The binder covers a patch of helix and neighbouring strand on the phosphocarrier protein HPr from Desulfobulbaceae, where nonpolar side chains lie among several lysines.

Target sequence: MTVLQKEMKVGIHCGVHGRVAVKLAEIAEKNKVDMEIISEKEQVNCRSILEVLGLALVQGSHICVRAEGKQAAKALITVKSLLAGQKI

The binder is a nanobody of 118 residues, which starts as: QVQLQESGGGLVQAGGSLRLSCAASGSISSNTLMGWYRQAPGKEREFVAAITSGGDTVYADSVKGRFTISRDNAKNTVYLQMNSLKPEDTAVYYCAVMSLYYDDPDYWGQGTQVTVSS

This is the structural model for those sequences.
């Protein structure tokens, strides 16, 4: 029922590569949220690793992350930490 | 075991302000999200705001610009400054503590009533 959005900036030096995309999918699954990345004109589901990689997000990319579910706040904060390059 | 005690609720006129406090007793890790949820009569509990130990915040759209969450890590206390209150903000406000890195149970307070009259 809860839908939250948060603006984020990719701080990971090498961008959103395979391991980061896997962790994004895990965050959505673990928190039981429907989670999407919105990048300019594209919107992709975080559970689709291939679609996330297709965004080609690099360091400095500006995105919005949207999460729906009871644990949406937890999911968004965890994603922000991941994208900032913090260990999660 | 974590116990949460909310305070600061009450009756206020629309446009007014209230400051909620929630003190956590017991042992909580530095990797926690502390926050506030609210429940109006006949509605499901909804998210209001949350803050990490590092000061990062998330707000529900309905309260952005009006509510400010803050946290004193030394006291394990979270605060919610509620400005420009509306009758729609009337609810029982619950404090919550959630672990970011574990499937630990969430902890909830008993709630404090906020009533905003027109």
């Amino acid at each position: 029922m809860t839908v939250l959005q948060k603006e984020m900036k990719v701080g990971i030096h090498c961008g959103v590569h395979g391991r980061v995309a896997v962790k994004l999918a895990e965050i959505a699954e673990k928190n039981k949220v429907d989670m999407e990345i919105i990048s300019e004109k594209e919107q992709v589901n975080c559970r689709s690793i291939l679609e996330v990689l297709g965004l080609a997000l690099v360091q400095g990319s500006h995105i919005c992350v949207r999460a729906e579910g009871k644990q949406a706040a937890k999911a968004l904060i965890t994603v922000k930490s991941l994208l900032a390059g913090q260990k999660i | 075991q974590v116990q949460l005690q909310e305070s600061g609720g009450g009756l206020v006129q629309a446009g007014g302000s209230l400051r909620l406090s929630c003190a956590a007793s017991g042992s909580i890790s530095s990797n926690t999200l502390m926050g506030w949820y609210r429940q109006a009569p006949g509605k499901e509990r909804e998210f209001v705001a949350a803050i990490t130990s590092g000061g990062d915040t998330v707000y529900a759209d309905s309260v952005k610009g009006r509510f400010t969450i803050s946290r004193d890590n030394a006291k394990n206390t979270v605060y919610l400054q509620m400005n420009s209150l509306k009758p729609e903000d009337t609810a029982v406000y619950y404090c919550a503590v959630m672990s970011l890195y574990y499937d630990d149970p969430d902890y909830w307070g008993q709630g404090t009533q906020v009533t905003v009259s027109s």

All structures and outcomes here come from computer prediction, and none has been checked by experiment. Numbering runs sequentially along each chain and follows no antibody scheme. Edited positions always belong to the binder.

Problem: Does L to S at position 33, in CDR1, impair predicted binding to the target?

Solution: Yes, predicted binding is severely impaired. L33 rests against target A73, K74 and I77, whereas the serine candidate has no reliable bound position. A small polar side chain probably cannot replace leucine's cover over this nonpolar surface. Leucine stays.

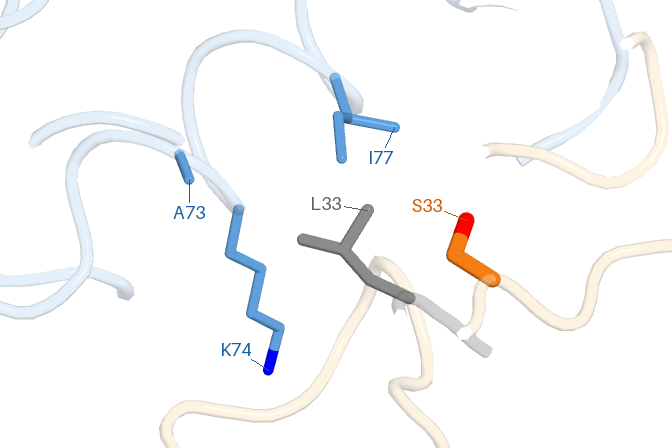
L to S at position 33, with the old side chain in gray, the new in orange, and target A73, K74 and I77 in blue. Throughout, dashed lines are the polar contacts of just the one model drawn; the text follows the consensus of the predictions, so the two can differ.

Problem: Could you tell me whether T to R at position 52, in CDR2, with M to Y at position 98, in CDR3, improves predicted affinity?

Solution: No, predicted affinity drops sharply. T52 lies against target I77 and M98 grazes target Q71. With both enlarged, the binder cannot be placed with confidence. Crowding is plausible, but neither edit can be singled out, and both are dropped.

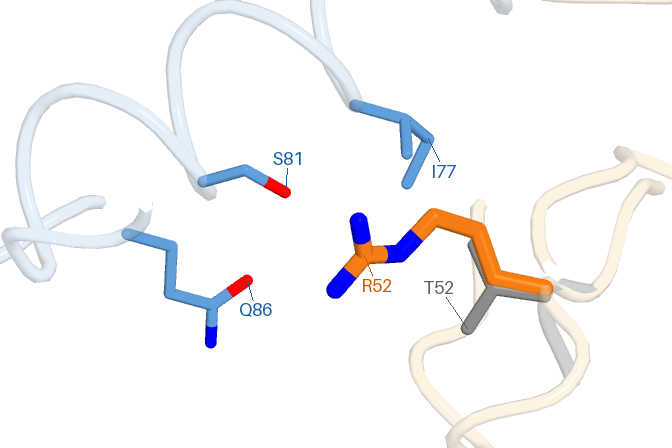
T to R at position 52, laid onto the earlier design's pose, with target I77, S81 and Q86.

Problem: Relative to the best design so far, would M to L at position 98 be expected to raise or lower binding?

Solution: Lower it, most likely. Methionine only brushes target Q71, while leucine settles against target K74. These contacts do not explain the loss. The starting design stands.

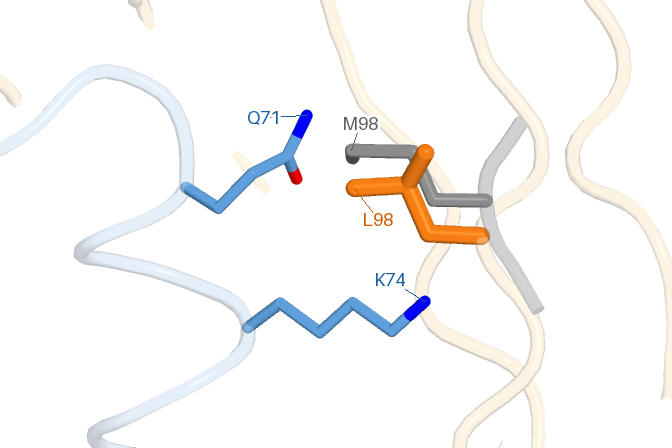
M to L at position 98, with target Q71 and K74.

Problem: Would Y to T at position 59, in CDR2, with L to F at position 100, in CDR3, hurt the binder's modelled grip?

Solution: Yes, it is predicted to weaken binding greatly. Y59 hardly reaches target L4, while L100 leans on target K74 and I77. The candidate has no dependable bound arrangement. A rigid ring may fit poorly where leucine sits, though this pair cannot establish that. Neither edit is kept.

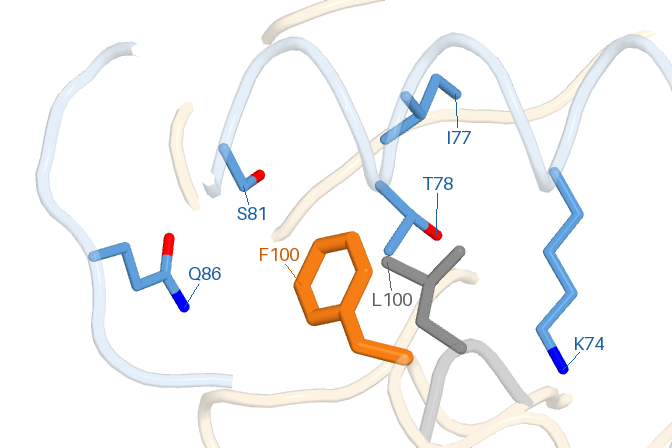
L to F at position 100, with target K74, I77, T78, S81 and Q86.

Problem: Is it correct to say that the candidate with S to D at position 99, in CDR3, outperforms the best design so far?

Solution: Incorrect; it is predicted to underperform. Both residues hydrogen-bond to target K74 through the backbone, and the added charge makes no salt bridge. Binder F47 gains contact with target T2, and binder Y102 gains packing and a hydrogen bond with target N31. The contacts leave the decline unexplained, and serine stays.

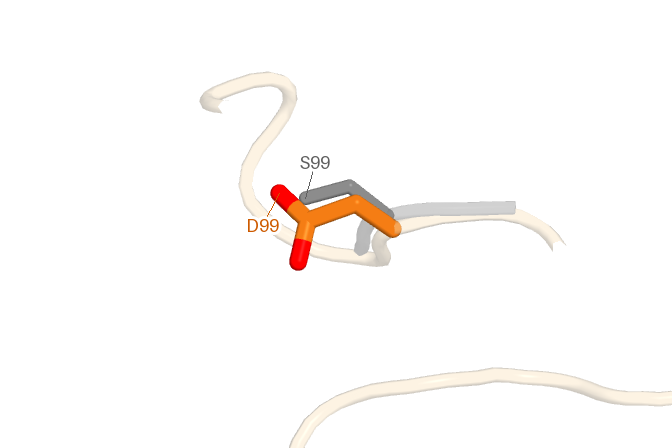
Close-up of S to D at position 99.

Problem: Does the candidate with T to S at position 52 show enhanced predicted affinity over the best design so far?

Solution: Yes, predicted affinity is enhanced. Threonine presses on target I77, which serine, a methyl group smaller, only skims. Binder D56 gains packing against target K6, while binder L100 loses it against I77. Less bulk may let CDR2 settle more comfortably. The edit is carried forward.

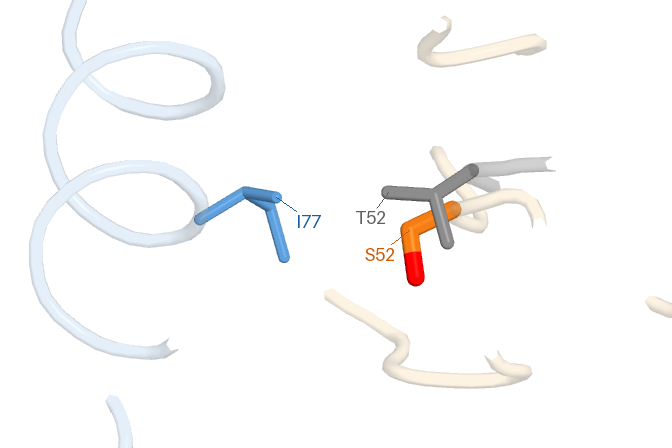
T to S at position 52, with target I77.

Problem: Does D to Q at position 56, in CDR2, impair modelled binding?

Solution: Yes, modelled binding is badly impaired. D56 lies against target K6 and K80 and forms a salt bridge with K80. Neutral glutamine keeps only the packing with K80, which suggests that pairing with the lysine's positive charge matters. Aspartate is retained.

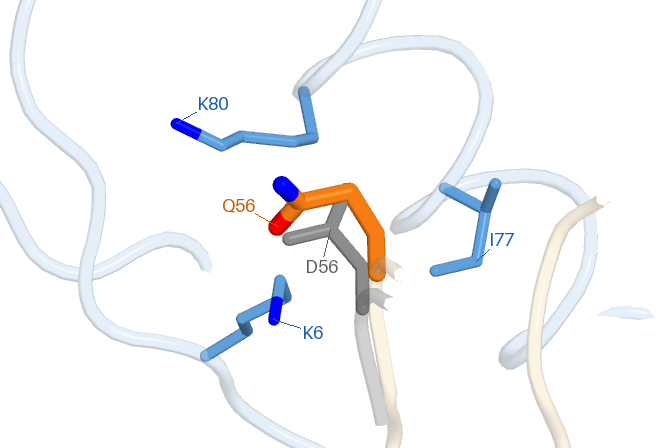
D to Q at position 56, with target K6, I77 and K80.

Problem: Could you tell me whether Y to T at position 59, on its own, improves computed affinity?

Solution: No, computed affinity is about steady. Either residue makes only glancing contact with target L4, so the ring seems dispensable. This points to F100 as the likelier cause of the earlier paired loss, although position 52 now differs too. Tyrosine stays.

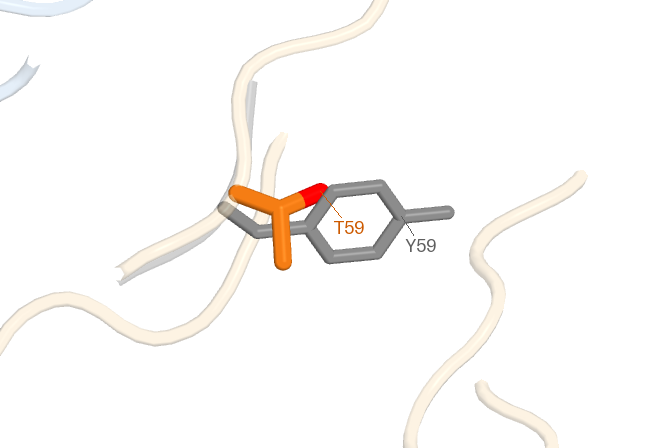
Close-up of Y to T at position 59.

Problem: Relative to the best design so far, would Y to N at position 101, in CDR3, be expected to raise or lower binding?

Solution: Raise it, most likely. Neither residue touches the target consistently, and binder D56 loses its packing against target K6, so the contacts do not account for the gain. An effect on loop shape is possible. N101 joins S52 in the best design so far.

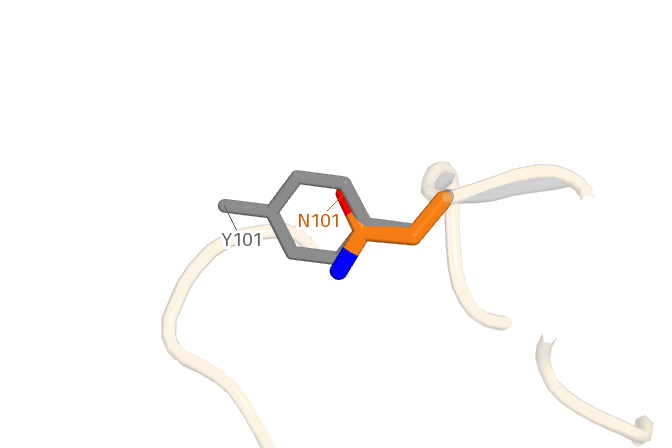
Close-up of Y to N at position 101.

Problem: Would S to L at position 52 hurt the binder's modelled grip?

Solution: Yes, binding is expected to be far weaker. Serine just reaches target I77, and with leucine no trustworthy complex emerges. Leucine might seem a natural partner for isoleucine, but there appears to be too little room here. Serine is kept.

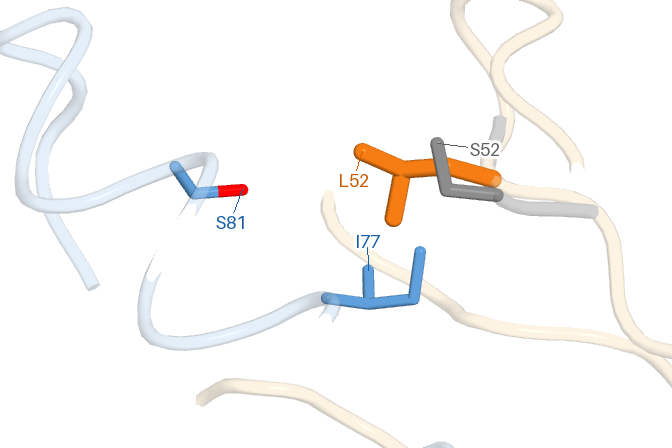
S to L at position 52, with target I77 and S81.

Problem: Is it correct to say that L to I at position 33, with S to I at position 99, outperforms the best design so far?

Solution: Incorrect; it is predicted to underperform by a wide margin. L33 covers target A73, K74 and I77, and S99 now only brushes K74. The candidate's placement is uncertain. Isoleucine branches close to the backbone and could disturb either site, so the cause is unresolved. Both edits are discarded.

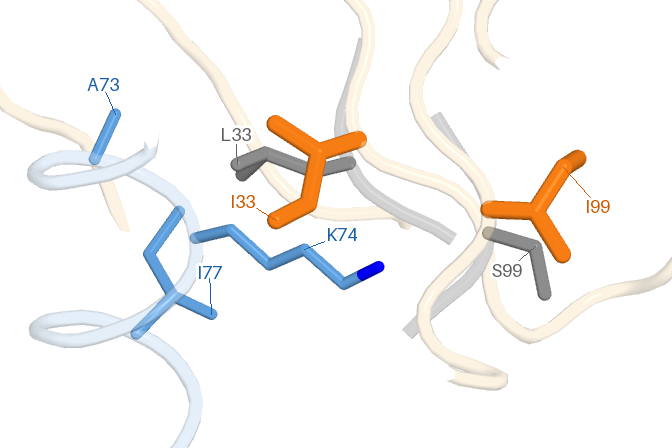
L to I at position 33 and S to I at position 99, with target A73, K74 and I77.

Problem: Does the candidate with S to I at position 52 and Y to L at position 59 show enhanced predicted affinity?

Solution: No, predicted affinity is greatly diminished. The original residues lightly touch target I77 and L4, respectively, and the candidate finds no convincing fit. Isoleucine is the likelier cause, since position 52 disfavors the similarly sized leucine while position 59 tolerates threonine. Neither edit is kept.

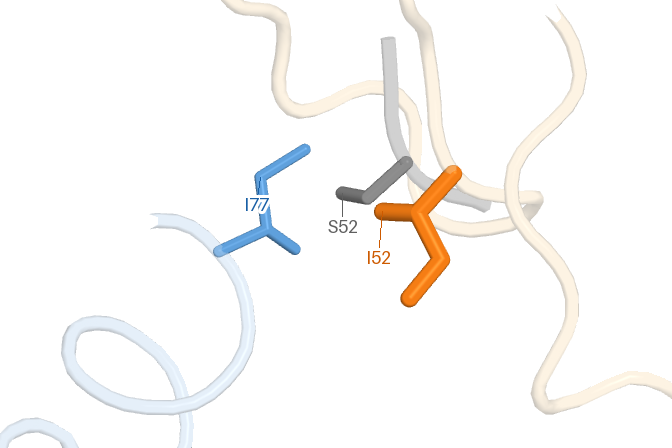
S to I at position 52, with target I77.

Problem: Does D to E at position 106, in CDR3, impair predicted binding?

Solution: No; predicted binding is left essentially intact. In the best design so far, D106 forms a salt bridge with target K74. The longer glutamate hydrogen-bonds to target Q71 instead, so one polar contact may compensate for the other. Aspartate stays.

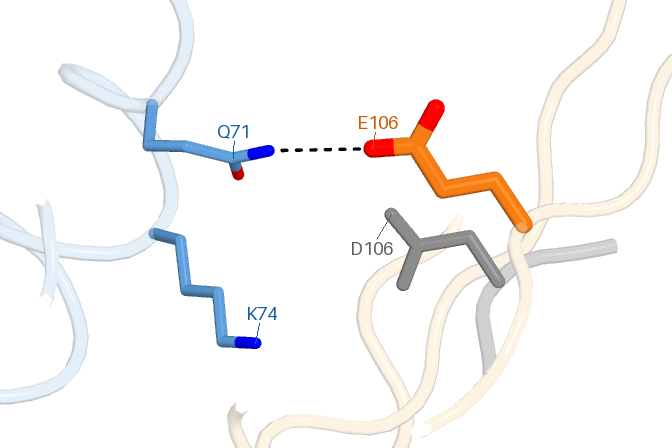
D to E at position 106, with target Q71 and K74.

Problem: Could you tell me whether D to Y at position 56, with M to I at position 98, improves computed affinity?

Solution: No, computed affinity drops steeply. Tyrosine spreads over target K6, I77 and K80 but gives up the salt bridge to K80. Isoleucine meets target K74, as M98 now does, yet K74 loses its packing with binder L33 and its salt bridge with binder D106. The lost charge pairs may explain the drop, and either edit could contribute. Both are set aside.

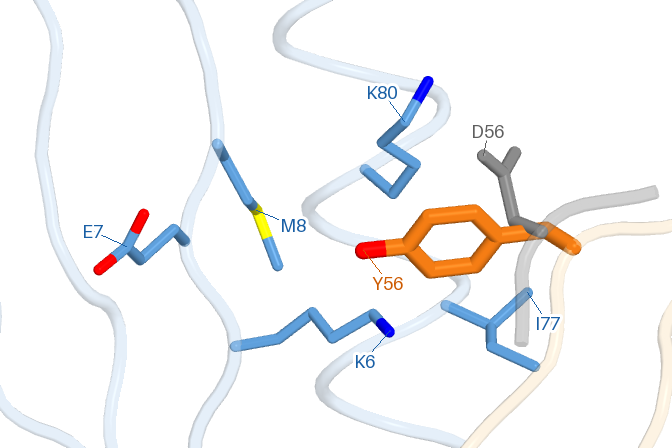
D to Y at position 56, with target K6, E7, M8, I77 and K80.

Problem: Relative to the best design so far, would S to I at position 99, with Y to F at position 102 in CDR3, be expected to raise or lower binding?

Solution: Lower it, most likely, and by a lot. I99 makes a backbone hydrogen bond to target K74, which serine only grazes, but binder M98 loses its packing there. F102 lies against target K30 just as tyrosine does. Every replacement of S99 has accompanied a loss, which casts suspicion on isoleucine without clearing phenylalanine. Neither is adopted.

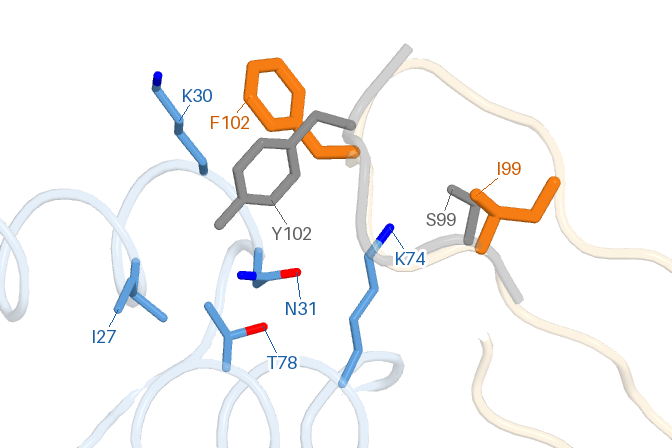
Y to F at position 102 and S to I at position 99, with target I27, K30, N31, K74 and T78.

Problem: Would S to Y at position 53, in CDR2, with Y to T at position 102, hurt the binder's modelled grip?

Solution: No, it is predicted to improve it. Position 53 has no lasting target contact before or after. Position 102 moves from target K30 to N31, and binder L100 regains target I77. The smaller threonine may let CDR3 sit closer, though Y53 could help indirectly. Both edits are carried forward.

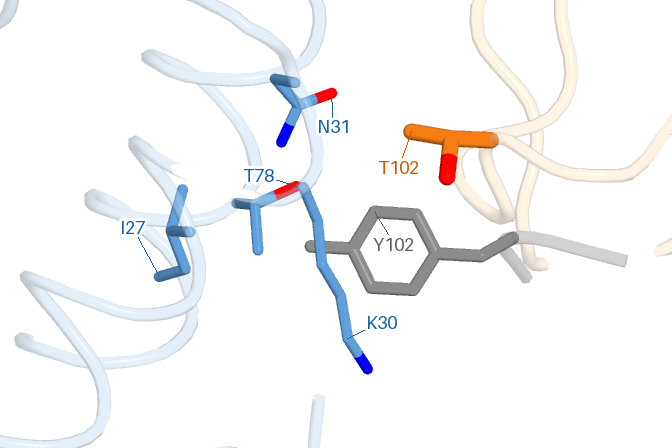
Y to T at position 102, with target I27, K30, N31 and T78.

Problem: Is it correct to say that M to L at position 98, in this new setting, outperforms the best design so far?

Solution: Incorrect; predicted performance is on par. Methionine rests on target K74, which leucine scarcely reaches. Binder T102 gains target K30, while binder V58 loses target L76. The same edit hurts the starting design, so its effect seems to depend on the surrounding residues. Methionine stays.

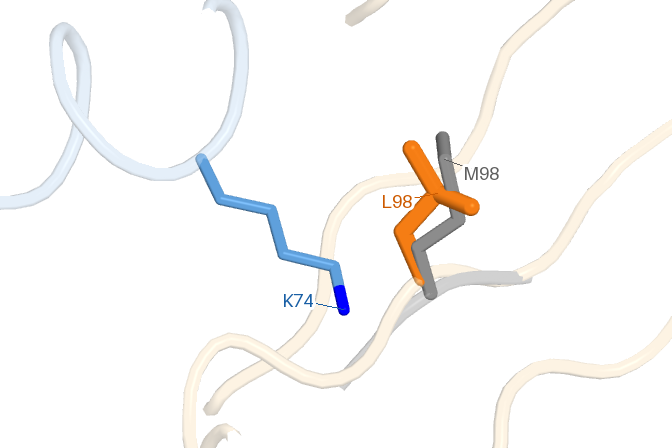
M to L at position 98, with target K74.

Problem: Does the candidate with V to F at position 58, in CDR2, show enhanced predicted affinity over the best design so far?

Solution: No, predicted affinity is much diminished. Valine nestles against target L4, L76 and I77, and phenylalanine adds K6 and A73. Binder F47, S52 and D56 gain packing with target T2, I77 and K6, respectively, but binder L33 loses I77. The ring may wedge the interface out of its preferred fit despite touching more of the target. Valine is retained.

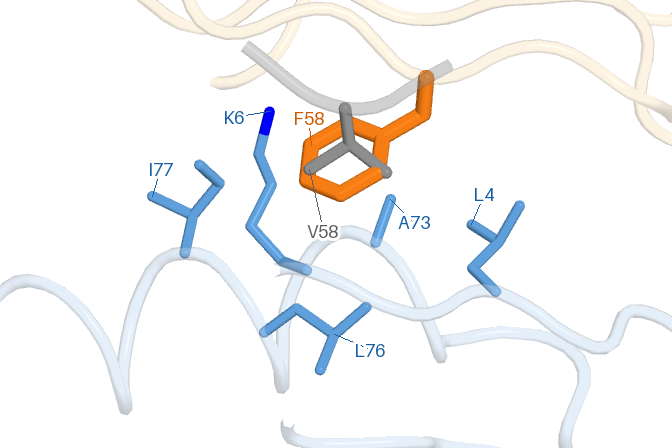
V to F at position 58, with target L4, K6, A73, L76 and I77.

The best design overall carries T to S at position 52, S to Y at position 53, Y to N at position 101 and Y to T at position 102. It is predicted to bind far better than the start, with a confidently modelled interface.

Final sequence: QVQLQESGGGLVQAGGSLRLSCAASGSISSNTLMGWYRQAPGKEREFVAAISYGGDTVYADSVKGRFTISRDNAKNTVYLQMNSLKPEDTAVYYCAVMSLNTDDPDYWGQGTQVTVSS

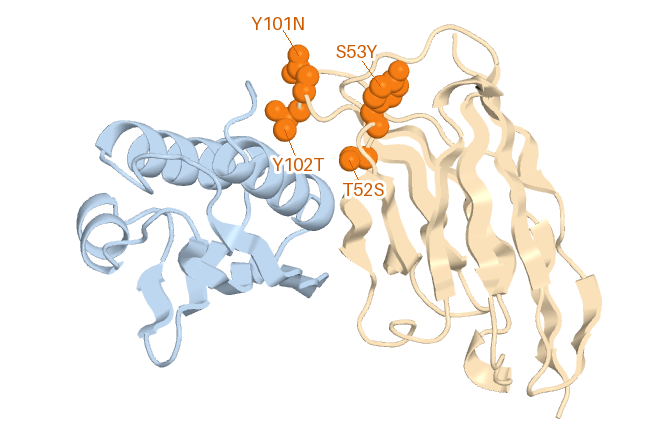
The final complex, with the target in pale blue, the binder in pale orange and the side chains that differ from the start as orange spheres.

The predictions favor closely fitted nonpolar cover over target L4, A73, L76 and I77, supplied by binder L33, F47, V58 and L100. Beside this patch, they favor a small serine at position 52 and an aspartate at position 56 to pair with target K80. Binder T57 and S99 make backbone hydrogen bonds to target K6 and K74, respectively. K74 also meets binder M98 and pairs with binder D106, where glutamate does about as well. Smaller polar residues at positions 101 and 102 accompany gains, though the first is unexplained and the second cannot be separated from Y53.

The predictions disfavor serine at position 33, bulk at position 52, loss of the charge at position 56 and phenylalanine at position 58. With less certainty, they also argue against replacing S99 or putting phenylalanine at position 100. On this surface they reward side chains of suitable size and charge more than added contacts.